# Fitting a nanobody to a thioredoxin surface

How does a binder cover oily side chains while also satisfying the charges and backbone groups beside them? That was the problem posed by this site on thioredoxin from an unclassified Hydrogenobaculum, where methionines and aromatic rings lay among acidic residues.

The target sequence was: MFKDMIEVTDKDIYQKVMASDTPAILIVTSPDNPRNQEFYEAIAKYIKLYGDKIGFYYLDTTKNDSQQDFGLWAEPSILCFAETMEMDRYENPPTDEQLQASINRMLRIK

The starting nanobody was: QVQLVESGGGLVQAGGSLRLSCAASGSIDNILNMGWYRQAPGKQRELVAAIRIDDRINYADSVKGRFTLSRDNAKNTVYLQMNSLKPEDTAVYYCNVLARRSYWGQGTQVTVSS

This is the structural model for those sequences.
């Protein structure tokens, strides 16, 4: 679905995203969602800039059920986690300013 | 089956105080954190305060110094003391427990009138 992001599933999302000591950004979506490209474009440069400090993941909602626990109103959604806490969520593509601020908060907590 | 039960919301004048509580109706294994999120009309849900299992607490910048998160020693209940309330604090407040799954309460309305 996203070539430079890591797929997570119900089996490993807890350890890789929620319980990890490494901050994480997670896209929750399905393969055929027409908004996937605009959500990916909102984060693509940050993967290159922060990929050694932040895990970038996606969860395929056609193969998994864990998304039901997040209380999301929209798909795609972006969730930002640090230190076991959901720091931010975006149900529309974030601006550069919004996402940079989220990343700054995520890295400061660690 | 676990339920999170929130209480303490309501209507209060600006400058007033409210105390929210959240209790789990059963046992939850492997808790990572517990806390409160809020959602105002037309806005996205945001973190208010959360406490990790190691007792480290994180507050949103907008509530630091005004809100205090605590939990009892049995770790089944968390409290949010909200002081110096502002109209901007008006929202539905949701209790959250993150463990193997994420558990959410149904929400309690807090309304701060000017």
């Amino acid at each position: 679905m996203f070539k430079d992001m890591i797929e997570v599933t119900d089996k490993d999302i807890y350890q890789k995203v929620m319980a990890s000591d490494t901050p994480a950004i997670l896209i929750v979506t399905s393969p055929d969602n027409p908004r996937n490209q605009e959500f990916y474009e909102a984060i693509a440069k940050y993967i290159k800039l922060y990929g050694d400090k932040i895990g970038f993941y996606y969860l395929d909602t056609t193969k998994n059920d864990s998304q039901q626990d997040f209380g999301l109103w929209a798909e795609p959604s972006i969730l930002c986690f640090a230190e076991t806490m959901e720091m931010d969520r975006y149900e529309n593509p974030p601006t550069d300013e919004q996402l940079q601020a989220s990343i700054n908060r995520m890295l400061r907590i660690k | 089956q676990v339920q999170l039960v929130e209480s303490g919301g309501g209507l209060v004048q600006a400058g007033g105080s409210l105390r929210l509580s959240c209790a789990a109706s059963g046992s939850i294994d492997n808790i990572l954190n517990m806390g409160w999120y809020r959602q105002a009309p037309g806005k996205q849900r945001e973190l208010v305060a959360a406490i990790r299992i190691d007792d480290r607490i994180n507050y949103a910048d907008s509530v630091k110094g005004r809100f205090t998160l605590s939990r009892d020693n049995a770790k089944n209940t968390v409290y949010l003391q909200m002081n110096s309330l502002k109209p901007e604090d008006t929202a539905v407040y949701y209790c959250n427990v993150l463990a193997r799954r994420s558990y959410w309460g149904q929400g309690t309305q807090v309304t701060v009138s000017s």

All structures and binding effects here were inferred by computation, not observed. A script chose the mutations, and each variant was compared with the template, the best design so far. Numbering is sequential along each chain.

## 1. Threonine in place of Ser102

Ser102, in the binder's CDR3 loop, rested against target Asp69. With threonine there, the ranking was about the same, and the template stayed. Threonine kept that contact, and binder Leu98 reached target Thr84, apparently to little effect.

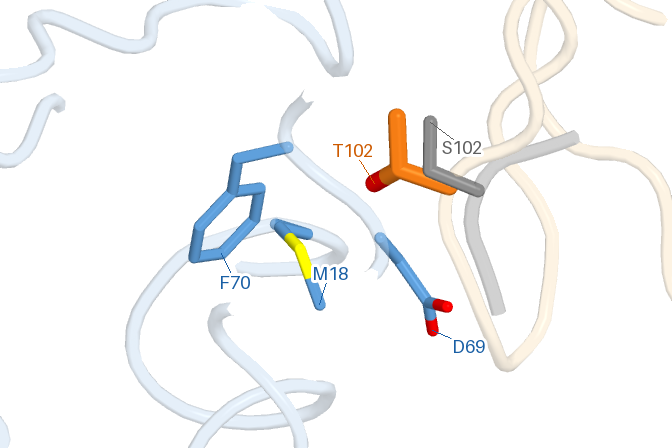
Threonine (orange) in place of Ser102 (gray), with target Met18, Asp69 and Phe70 (blue). Throughout, dashed lines are the polar contacts of just the one model drawn; a bond that most other predictions lack is treated as absent in the text.

## 2. Lysine in place of Arg56

Arg56, in CDR2, had no lasting partner on the target. Predicted affinity held level with lysine, which was not kept. It found no partner either, probably explaining the indifference.

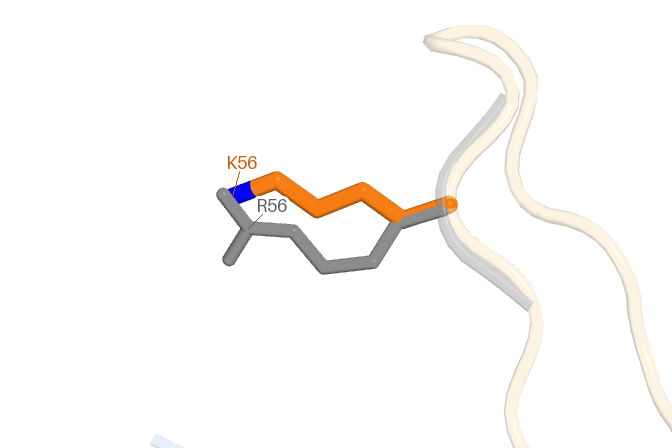
Lysine in place of Arg56, with no target residue near enough to draw.

## 3. Lysine in place of Asn33, serine in place of Arg101, phenylalanine in place of Ser102

In CDR1, Asn33 hydrogen-bonded to target Thr84. Arg101 and Ser102 both touched target Asp69, the arginine forming a salt bridge. This variant ranked lower. It could not be placed reliably on the target, so losing the bridge was only one possible cause.

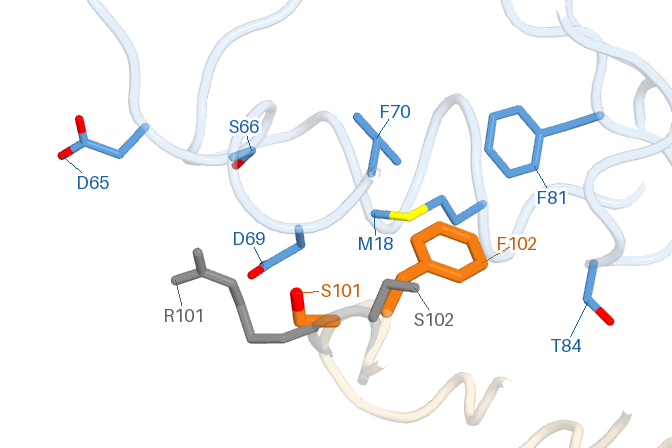
Phenylalanine in place of Ser102 and serine in place of Arg101, overlaid on the template's pose near target Met18, Asp69 and Phe70.

## 4. Glycine in place of Asn30, arginine in place of Met34, threonine in place of Ser102

In CDR1, Asn30 made a backbone hydrogen bond to target Tyr14, while Met34 had no stable contact. Ser102 lay against target Asp69. Predicted affinity rose sharply, and all three mutations entered the template.

Gly30 and Thr102 preserved the old contacts, and Arg34 gained none. Elsewhere, binder Leu32 met target Met18, and binder Asn33 and Arg52 met target Met85, although Asn33 lost a hydrogen bond to Thr84. Perhaps the loops settled better over the methionines. Threonine alone had been neutral, which pointed to the CDR1 mutations or the combination.

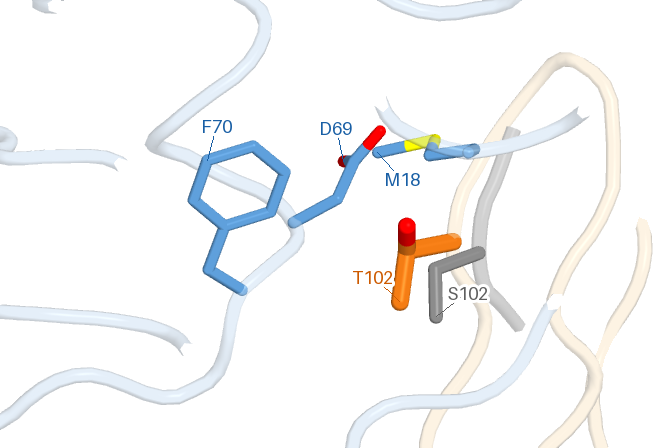
Threonine in place of Ser102, with target Met18, Asp69 and Phe70.

## 5. Glutamate in place of Ala99

Ala99, in CDR3, only grazed target Tyr14 and Met18. The glutamate variant ranked far lower. Glu99 made a backbone hydrogen bond to Tyr14, but binder Gly30 lost its own, and Leu32 and Asn33 left the target methionines. A larger, charged residue may have displaced CDR1.

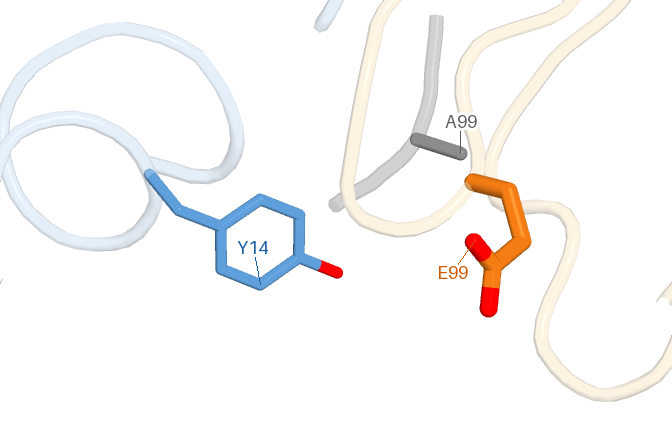
Glutamate in place of Ala99, beside target Tyr14.

## 6. Lysine in place of Arg101

Arg101 formed the CDR3 salt bridge to target Asp69. With lysine, predicted affinity fell steeply. Lys101 scarcely reached the aspartate, and binder Leu98 lost target Met85. Charge alone seemed insufficient: arginine's flat guanidinium group reaches farther and can offer a carboxylate paired hydrogen bonds.

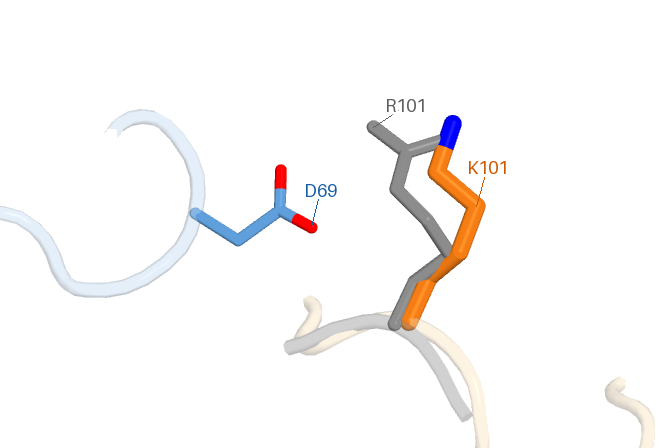
Lysine in place of Arg101, with target Asp69.

## 7. Serine in place of Leu32

Leu32, in CDR1, nestled among target Tyr14, Met18, Ala19 and Thr84. Serine sent the design far lower in the ranking. It held no consistent contact, and the nanobody adopted a different pose. Leucine had probably been a hydrophobic anchor that a small, polar residue could not replace.

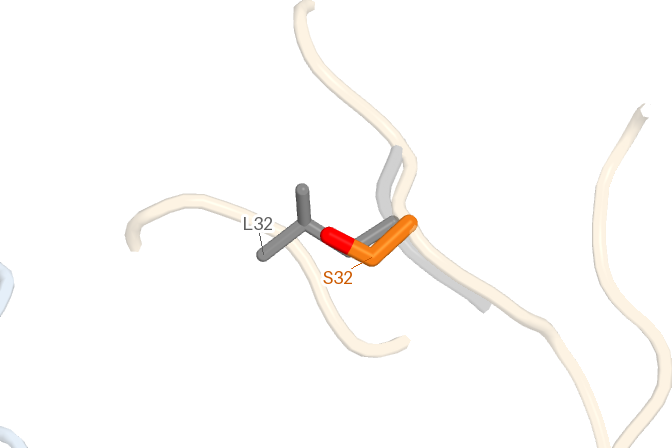
Serine in place of Leu32, with the old binder overlaid on the new pose and no target residue near enough to draw.

## 8. Phenylalanine in place of Thr102

Thr102 leaned on target Asp69. Phenylalanine brought a large fall in predicted affinity. The ring touched target Met18, Asp69, Phe70 and Phe81, but binder Leu32 lost Met18, Leu98 lost Phe81, and Gly30 lost its bond to target Tyr14. The ring apparently competed for surface that its neighbours already used, and new contacts with target Thr84 did not compensate.

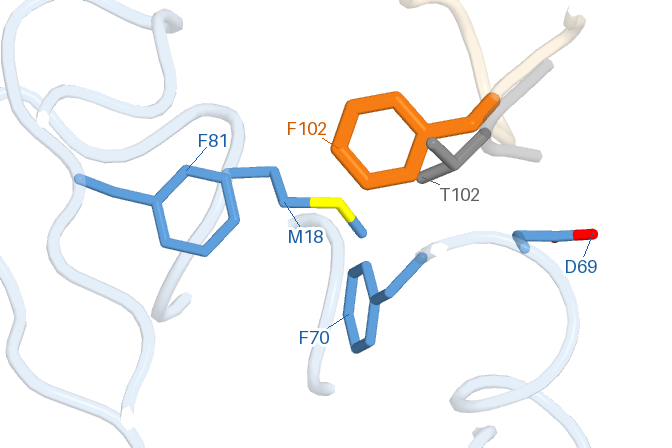
Phenylalanine in place of Thr102, among target Met18, Asp69, Phe70 and Phe81.

## 9. Leucine in place of Arg101

The template's Arg101 still paired with target Asp69. With leucine, the variant ranked far lower, and no dependable pose emerged. Leucine cannot form a salt bridge, so this result, like that with lysine, suggested that the pairing mattered.

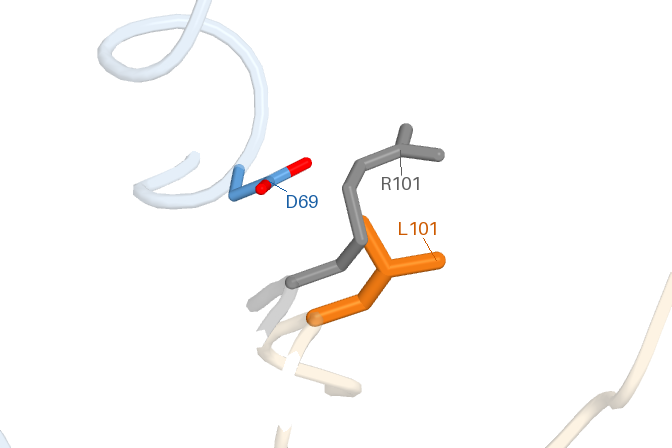
Leucine in place of Arg101, with target Asp69.

## 10. Isoleucine in place of Arg100

Arg100, in CDR3, lay against target Tyr14. Predicted affinity was essentially unchanged, and the template kept arginine. Isoleucine touched the same tyrosine, suggesting that this position supplied mainly hydrocarbon surface and that its charge was dispensable.

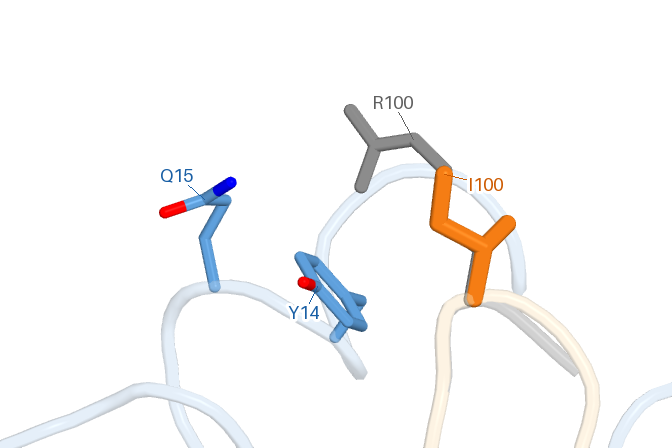
Isoleucine in place of Arg100, with target Tyr14 and Gln15.

## 11. Threonine in place of Gly30

Gly30 held target Tyr14 through a backbone hydrogen bond. Predicted affinity fell a long way with threonine. That bond vanished, and binder Leu32 and Leu98 lost hydrophobic contacts, despite gains at target Thr84. Since both asparagine and glycine had allowed the bond, threonine's branching near the backbone may have disfavored the necessary loop shape.

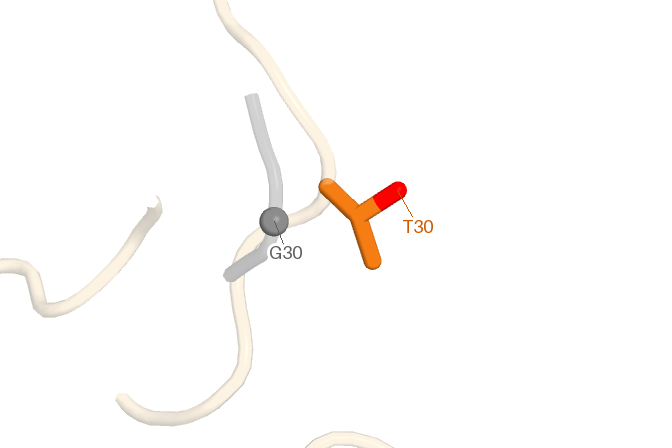
Threonine in place of Gly30, with the old binder overlaid on the new pose and no target residue within drawing range.

## 12. Lysine in place of Arg56

In the current template, Arg56 still lacked a steady target contact. This time the lysine variant ranked higher and became the template. Lys56 formed a salt bridge with target Glu83, which plausibly outweighed its proximity to the positive target Arg108. The same mutation had been neutral in the starting design, so its value seemed to depend on the mutations acquired since.

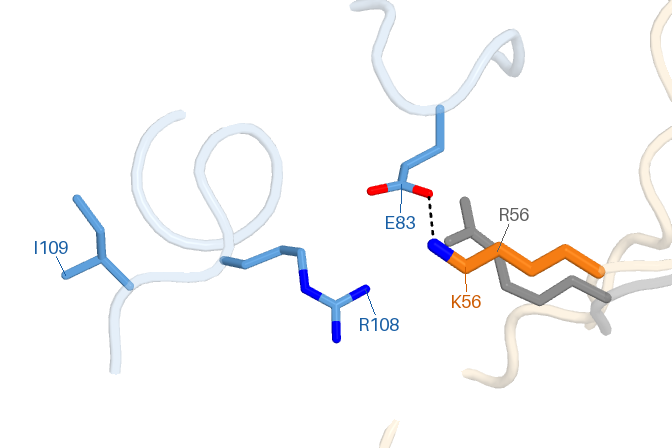
Lysine in place of Arg56, with target Glu83, Arg108 and Ile109.

## 13. Asparagine in place of Thr102

Thr102 again sat against target Asp69. The asparagine variant ranked far lower. Asn102 touched both Asp69 and target Phe70, and binder Trp104 gained a hydrogen bond to the Asp69 backbone, while binder Leu98 lost target Met85. That loss may have mattered, but the contacts did not clearly explain so large a fall.

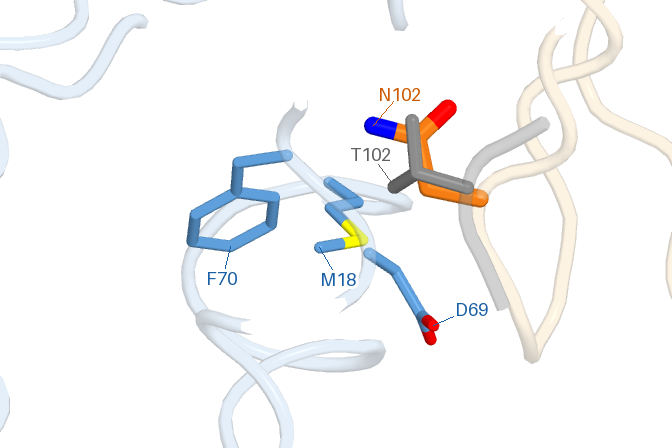
Asparagine in place of Thr102, with target Met18, Asp69 and Phe70.

## 14. Glutamine in place of Leu32, phenylalanine in place of Arg52, serine in place of Arg101

Leu32 covered target Tyr14, Met18 and Ala19. Arg52, in CDR2, paired with target Glu83 and touched Met85, while Arg101 paired with target Asp69. Predicted affinity fell heavily, and the pose became uncertain. Removing a hydrophobic anchor along with both arginines was probably too much, though the separate costs could not be assigned.

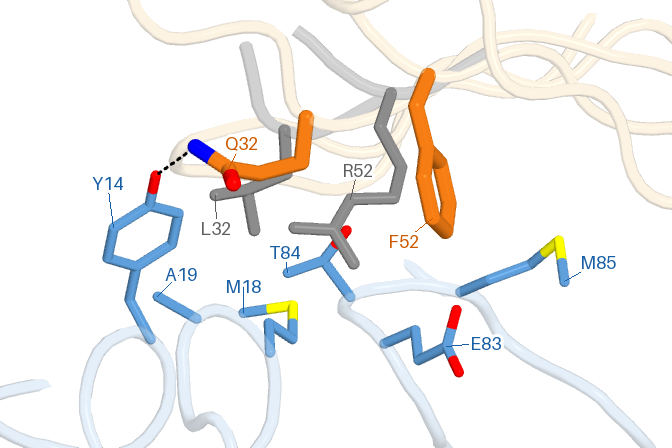
Glutamine in place of Leu32 and phenylalanine in place of Arg52, with target Tyr14, Met18, Glu83 and Met85.

## 15. Phenylalanine in place of Ala50, aspartate in place of Arg101, lysine in place of Thr102

Ala50, in CDR2, touched target Met85, while Arg101 and Thr102 engaged target Asp69. This combination ranked far lower and gave no trustworthy pose. Aspartate could have repelled Asp69, and the larger side chains could have caused crowding, but no mutation was isolated.

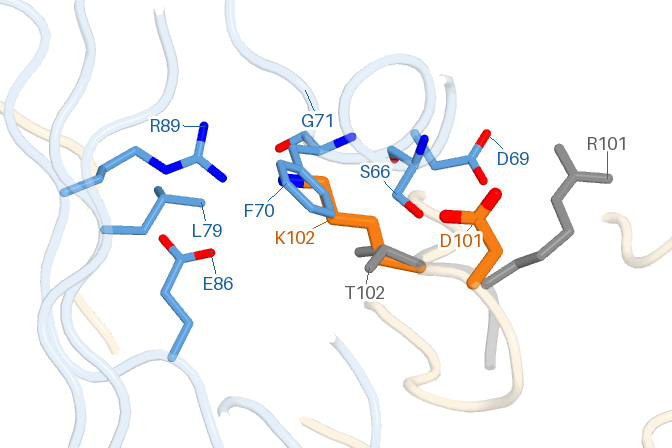
Lysine in place of Thr102 and aspartate in place of Arg101, overlaid on the template's pose near target Asp69, Phe70 and Glu86.

## 16. Serine in place of Asn33

Asn33 hydrogen-bonded to the backbone of target Thr84 and touched Met85. With serine, predicted affinity rose, and the mutation was kept. Ser33 retained the bond but gave up Met85. Binder Leu32 added a backbone hydrogen bond to Thr84, and framework Leu47 reached target Met87. The shorter side chain may have let the surfaces fit more closely.

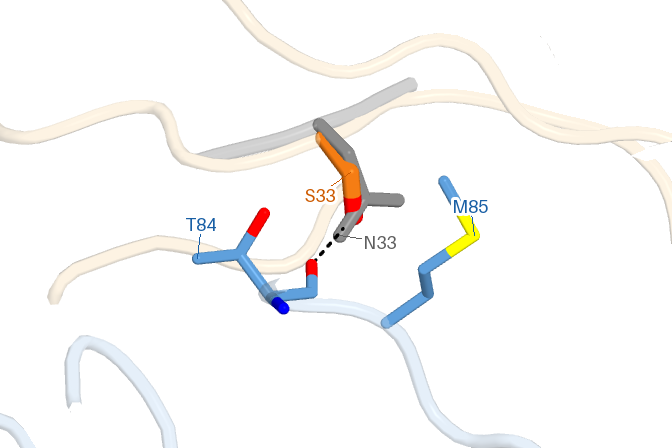
Serine in place of Asn33, with target Thr84 and Met85.

## What the predictions favored

Variant 16 was the best design overall, ranking far higher than the start, with a confidently modelled interface. It carried the new residues Gly30, Ser33, Arg34, Lys56 and Thr102.

Its sequence was: QVQLVESGGGLVQAGGSLRLSCAASGSIDGILSRGWYRQAPGKQRELVAAIRIDDKINYADSVKGRFTLSRDNAKNTVYLQMNSLKPEDTAVYYCNVLARRTYWGQGTQVTVSS

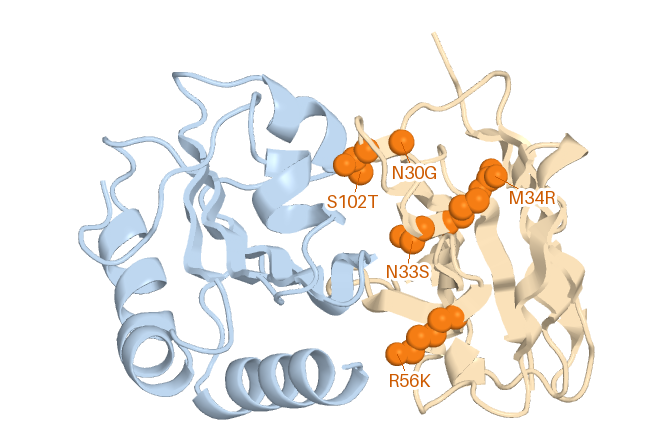
The final complex, with the target pale blue, the binder pale orange and the mutated side chains as orange spheres.

The predictions favored hydrophobic cover from binder Leu32, over target Tyr14, Met18 and Ala19, and arginine at binder position 101, facing target Asp69. Binder Leu98 covered target Met18, Phe81 and Met85, and binder Arg52 paired with target Glu83, although neither was tested alone. Framework Tyr37 and Trp104 added hydrogen bonds to the target backbone.

Around these contacts, the preferred binder residues were compact: glycine at 30, serine at 33, alanine at 99, and serine or threonine at 102. Position 100 accepted arginine or isoleucine. Lysine at 56 helped in one setting, but its salt bridge was not a steady feature of the final model, and the role of Arg34 remained unresolved.

The predictions disfavored a small polar residue at 32, threonine at 30, glutamate at 99, phenylalanine or asparagine at 102, and every tested replacement of Arg101, even lysine. On this surface, a larger side chain that gained contacts at its neighbours' expense was a poor trade.